# Reading an antibody interface, side chain by side chain

Our target was a coil containing protein from Burkholderiaceae, possibly a single domain of it. Its binding site combined helical surfaces with an adjoining loop, setting aromatic side chains among charged ones.

Target sequence: MNHRQLEKDIEHLEHVITRISGEDRIPLAYWRSRVDSVLTAELVPSQAQRVKRLNEALQALEARTKRIE

The starting binder, an antibody Fv: VH: QVQLVQSGAEVKKPGASVKVSCKASGYTFTDHDMHWVRQAPGQGLEWMGYIVTSSGAAKYNEKFKGKATMTSDTSASTAYMELSSLRSDDTAVYYCARLDFKPFSFDYWGQGTTVTVSS VL: DIVMTQSPSTLSASVGDRVTITCKASQSVSKYLAWYQQKPGKAPKLLISDASTLRSGVPSRFSGSGSGTEFTLTISSLQPDDFATYFCQQLNDLPFTFGQGTKLEIK

Every structure and outcome here came from a model's prediction, and none from experiment. Numbering is sequential along each chain, and binder residues are marked heavy or light. Each variant was compared with the baseline, the best design up to that point.

## The heavy loops and light CDR1

We began with heavy Ser54 to Ala and heavy Pro103 to Glu. This form of the binder was predicted to grip the target more tightly. Serine had hydrogen-bonded to target Asp9, whereas alanine only rested against it. Heavy position 103 made no steady contact either way, and heavy Lys102 lost its salt bridge to target Glu23. The contacts did not explain the gain, but both mutations entered the baseline.

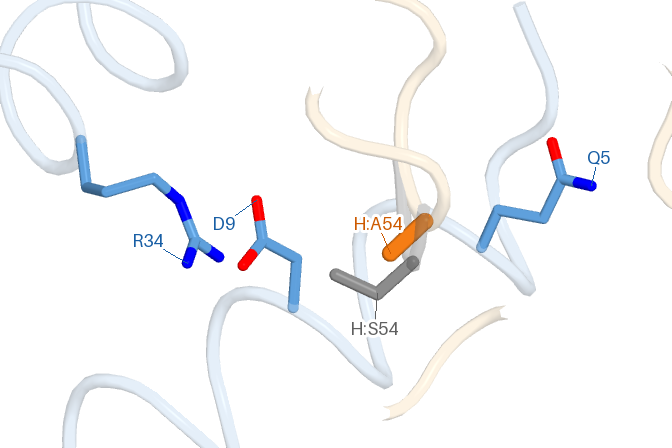
Heavy Ser54 to Ala, with the old side chain gray, the new one orange, and target Gln5, Asp9 and Arg34 blue. Only one of the repeated predictions is pictured each time, with dashes for its possible hydrogen bonds; the description keeps to bonds found in a majority of the models.

Heavy Phe101 to Leu with light Lys31 to Arg likely made a looser binder than the baseline, by the model's estimate. The phenylalanine had lain against target His12, Tyr30 and Trp31, while the lysine had no steady partner. The variant could not be placed reliably, so its new contacts were unknown.

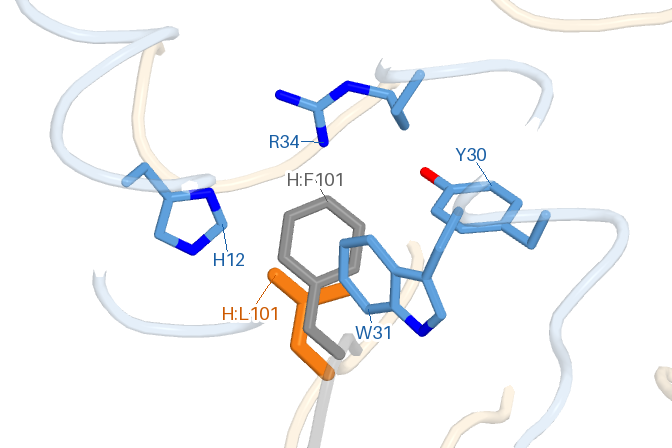
Heavy Phe101 to Leu, with target His12, Tyr30, Trp31 and Arg34.

Introduced together, heavy Tyr50 to Ile, light Ser30 to Tyr, light Tyr32 to Ile and light Phe96 to Thr gave a predicted affinity that was severely compromised. Consider what those rings had done. Heavy Tyr50 and light Phe96 had both met target Tyr30, and light Tyr32 had covered the target's Arg25, Ile26 and Pro27. No trustworthy complex emerged, perhaps because small branched side chains could not replace broad aromatic faces.

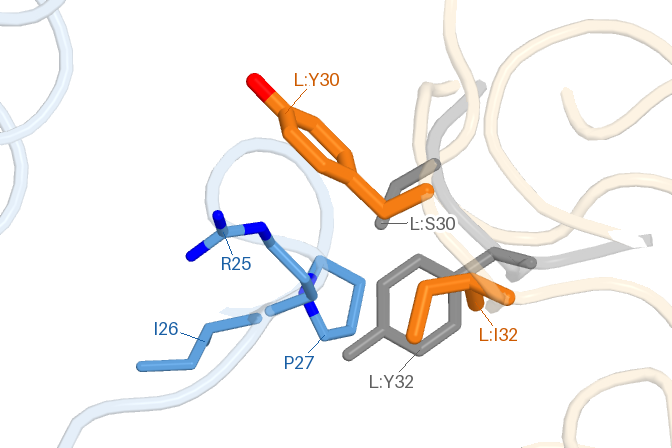
Light Tyr32 to Ile and Ser30 to Tyr, with target Arg25, Ile26 and Pro27.

Given heavy Ala54 to Ser and heavy Phe101 to Leu, modelled binding dropped. The serine only brushed the target. Leucine kept target Trp31 but lost target His12 and Tyr30, and heavy His35 lost its hydrogen bond to that tyrosine. In this combination, thinner packing may have been the cost.

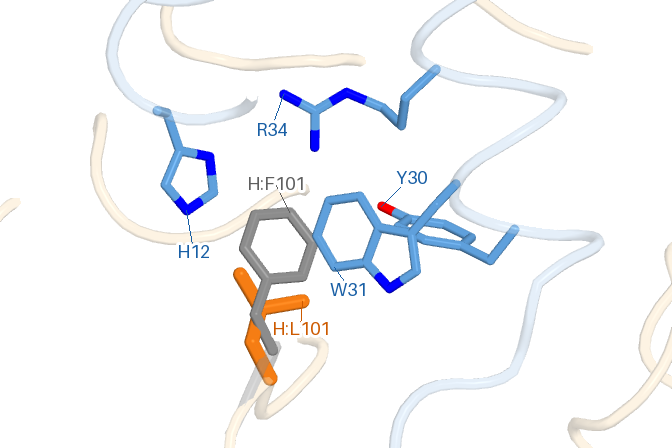
Heavy Phe101 to Leu beside target His12, Tyr30, Trp31 and Arg34.

Next came heavy Ala54 to Ser with light Lys31 to Arg. The computed verdict: about neutral. Serine again made only glancing contact. Arginine reached target Arg25, adding packing but bringing two positive charges together, effects that may have cancelled. The baseline stayed.

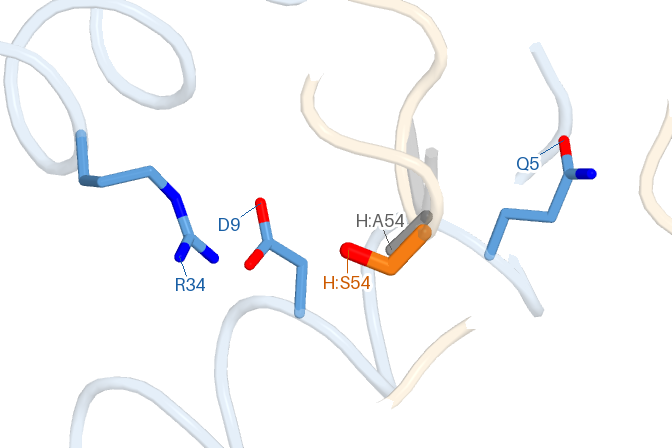
Heavy Ala54 to Ser, with target Gln5, Asp9 and Arg34.

## Heavy CDR2 and light CDR3

The variant combining heavy Tyr50 to His, light Ser30 to Gly, light Tyr32 to Val and light Asn92 to Leu was predicted to be strongly affinity-reducing. The serine and asparagine had hardly reached the target, but both tyrosines had supplied packing and hydrogen bonds. Shrinking them was a plausible cause, though there was no dependable structure to inspect.

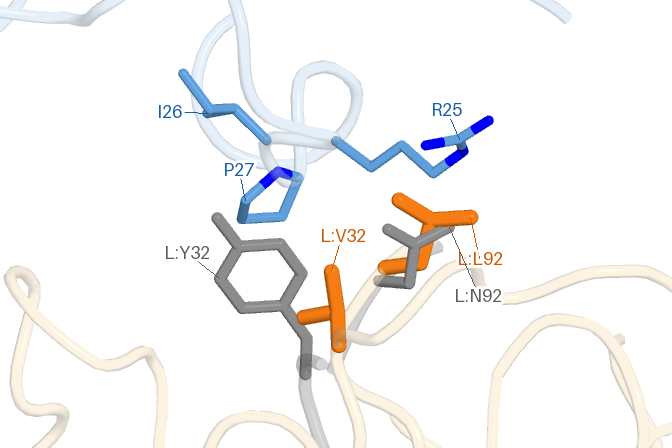
Light Tyr32 to Val and Asn92 to Leu, with target Arg25, Ile26 and Pro27.

With heavy Tyr50 to Phe and light Leu94 to Phe, the binder was expected to grip less tightly. Light Phe94 added contact with target Ala29 and Ser33. Heavy Phe50 kept target Tyr30 but lost target Arg34 and, lacking a hydroxyl, the hydrogen bond to target Ser33. Heavy His35 also let go of target Tyr30. The extra hydrophobic contact apparently did not repay those losses.

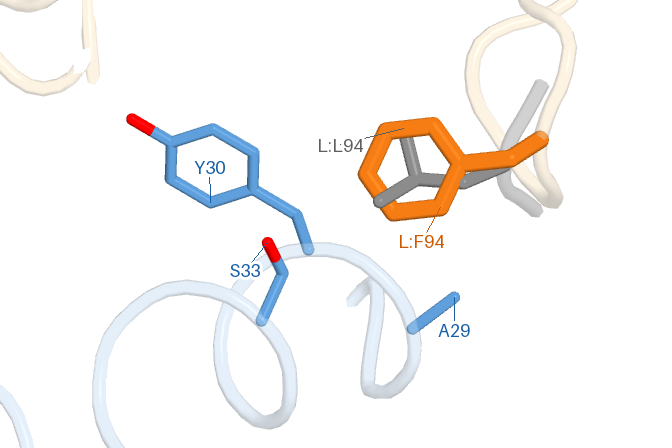
Light Leu94 to Phe, with target Ala29, Tyr30 and Ser33.

Heavy Val52 to Trp with heavy Phe101 to Thr likely made the binder far looser than the baseline, according to the prediction. Valine had fitted against target Arg34, where tryptophan may have been too bulky, and threonine offered little hydrophobic surface for target Trp31. With no credible placement, both explanations remained inferences.

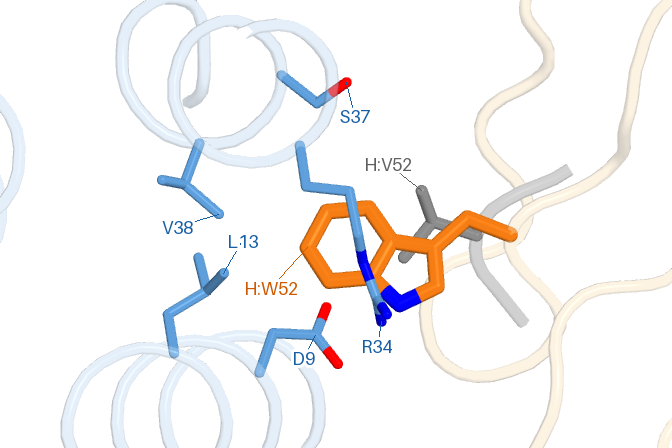
Heavy Val52 to Trp, with target Asp9, Leu13, Arg34, Ser37 and Val38.

## Around target Trp31 and the Arg25 loop

Heavy Phe101 to Leu, introduced with light Ser30 to Arg, compromised the computed affinity. The arginine formed a salt bridge to target Glu69, but leucine again held only target Trp31. Target Tyr30 also lost its hydrogen bond with heavy His35 and its contact with light Leu94. A peripheral charge pair seemed to be insufficient compensation.

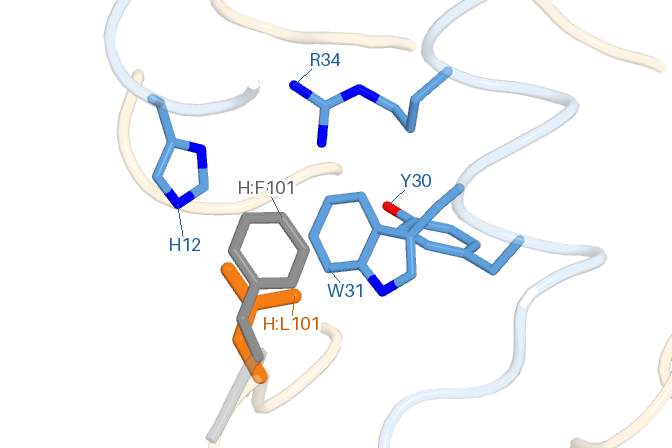
Heavy Phe101 to Leu, shown with target His12, Tyr30, Trp31 and Arg34.

Given heavy Phe101 to Leu and light Tyr32 to Phe, predicted binding rose. Light Phe32 still covered target Arg25, Ile26 and Pro27, without the tyrosine's hydrogen bond to the loop backbone. Leucine once more kept only target Trp31, and heavy His35 lost hold of target Tyr30. These contacts did not account for the gain, though they suggested that the hydroxyl was dispensable and that leucine's effect depended on its company. Both mutations were carried forward.

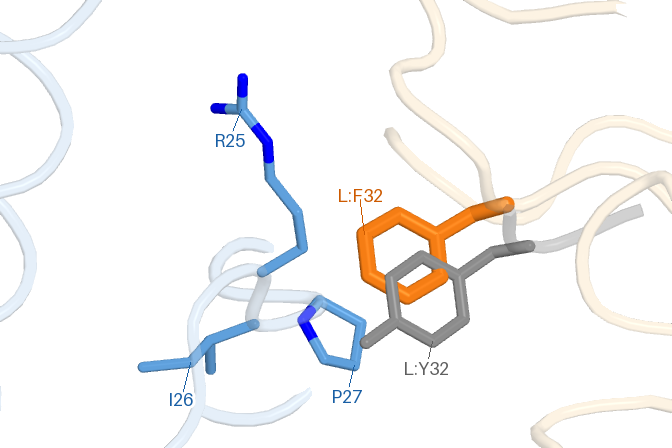
Light Tyr32 to Phe, with target Arg25, Ile26 and Pro27.

Then came heavy His32 to Asp, heavy Ala54 to Ser, heavy Phe106 to Met and light Lys31 to Arg. The modelled verdict: a gain. Heavy positions 32 and 106 had no steady target contact before or after, heavy position 54 stayed marginal, and the arginine lay against target Arg25 as the lysine had. Elsewhere, heavy His35 regained its packing and hydrogen bond with target Tyr30, and the backbone of heavy Leu101 hydrogen-bonded to target Arg19.

The serine and arginine had been about neutral on an earlier baseline, so the other two mutations may have helped by adjusting the loops, but neither was tested alone. All four joined the baseline.

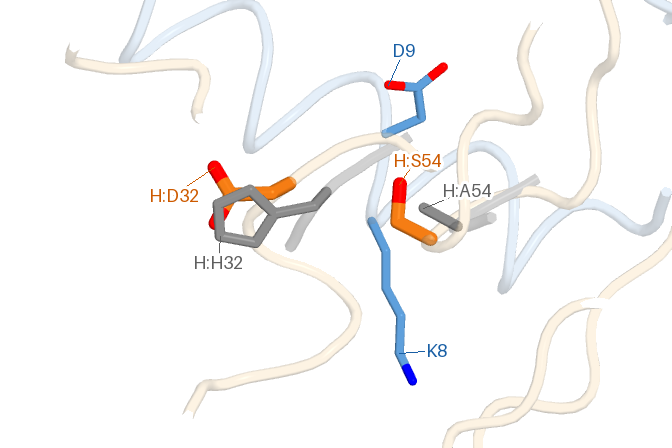
Heavy Ala54 to Ser and His32 to Asp, with target Lys8 and Asp9.

## Around target Tyr30 and Arg34

The variant with heavy Asp33 to Tyr, heavy Tyr50 to Trp, heavy Ser55 to Arg and light Phe32 to Met was computed to be sharply affinity-reducing. The aspartate had hydrogen-bonded to target Tyr30 and formed a salt bridge with target Arg34. Removing its charge while enlarging neighboring side chains may have disrupted that region, and methionine took away the ring over the target loop. No reliable arrangement was found.

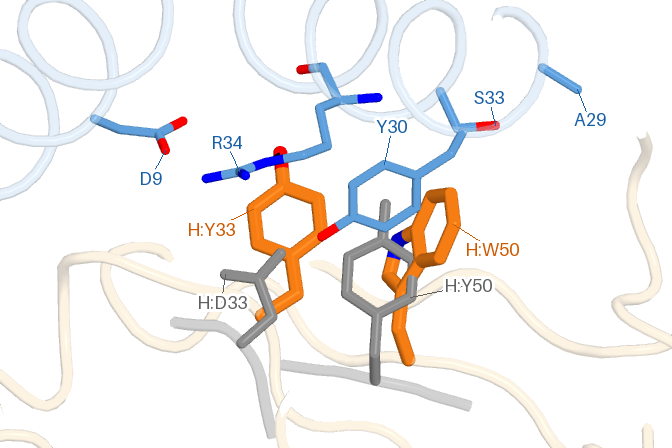
Heavy Tyr50 to Trp and Asp33 to Tyr, with target Asp9, Ala29, Tyr30, Ser33 and Arg34.

The form carrying heavy Asp33 to Thr and heavy Ser54 to Asp was predicted to grip far less tightly. Threonine could not supply the salt bridge to target Arg34, and the new aspartate replaced a serine near target Asp9, inviting repulsion. Either could have mattered, but the complex was too uncertain to tell.

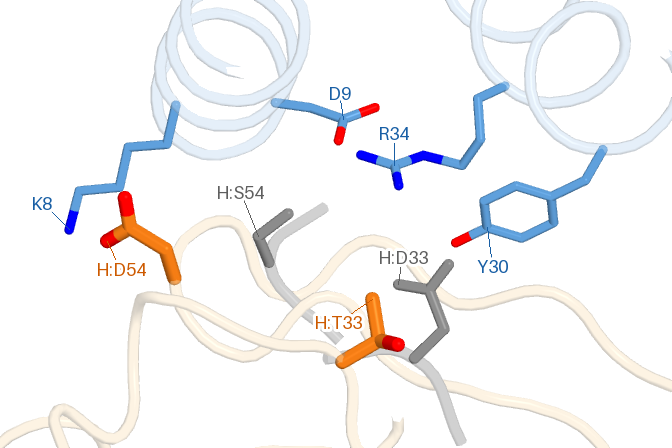
Heavy Asp33 to Thr and Ser54 to Asp, with target Lys8, Asp9, Tyr30 and Arg34.

Heavy Tyr50 to Ile with heavy Phe104 to Leu likely left the modelled binder much looser than the baseline. Both rings had touched target Tyr30, with heavy Phe104 also reaching target Pro27. The replacements were hydrophobic yet yielded no convincing complex, suggesting that shape mattered too.

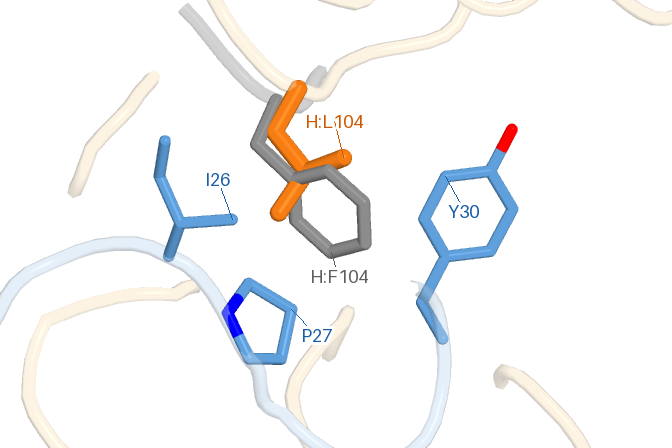
Heavy Phe104 to Leu, with target Ile26, Pro27 and Tyr30.

Introduced together, heavy Phe104 to Tyr and light Phe96 to Lys gave an expected affinity that was badly compromised. Both phenylalanines had offered nonpolar surfaces to target Tyr30. Burying a hydroxyl and a charge there could have been costly, although the new side chains could not be located with confidence.

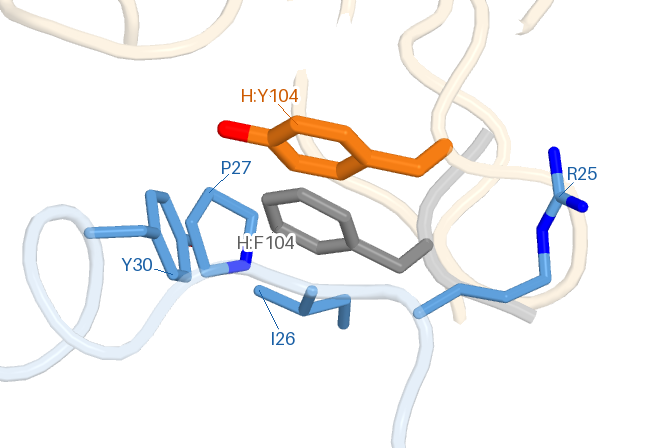
Heavy Phe104 to Tyr, with target Arg25, Ile26, Pro27 and Tyr30.

## The whole interface

The best design was the eleventh variant, with a confidently modelled interface and far better predicted binding than the start. It carried heavy His32 to Asp, Phe101 to Leu, Pro103 to Glu and Phe106 to Met, plus light Lys31 to Arg and Tyr32 to Phe. Heavy position 54 had returned to serine.

Final sequence: VH: QVQLVQSGAEVKKPGASVKVSCKASGYTFTDDDMHWVRQAPGQGLEWMGYIVTSSGAAKYNEKFKGKATMTSDTSASTAYMELSSLRSDDTAVYYCARLDLKEFSMDYWGQGTTVTVSS VL: DIVMTQSPSTLSASVGDRVTITCKASQSVSRFLAWYQQKPGKAPKLLISDASTLRSGVPSRFSGSGSGTEFTLTISSLQPDDFATYFCQQLNDLPFTFGQGTKLEIK

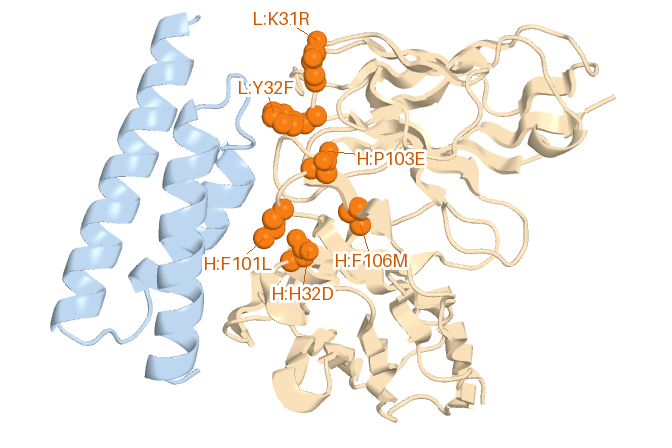
The final complex, with the target pale blue, the binder pale orange, and side chains differing from the start as orange spheres.

So what did this target want? The predictions favored surrounding target Tyr30 with heavy Tyr50, Leu99 and Phe104 and light Phe96, with hydrogen bonds from heavy Asp33 and His35. They favored keeping that aspartate and compact heavy Val52 at target Arg34, and the hydroxyl of heavy Tyr50 at target Ser33. The target loop suited an aromatic ring at light position 32, with no hydroxyl required. Target Trp31 suited a hydrophobic residue at heavy position 101, though leucine came out ahead only alongside light Phe32.

Because mutations always came in groups, the cautions applied to combinations. The predictions disfavored those that stripped the rings from heavy positions 50 and 104 or light positions 32 and 96, put a charge among the rings around target Tyr30, or brought extra bulk to target Arg34 or removed its acidic partner.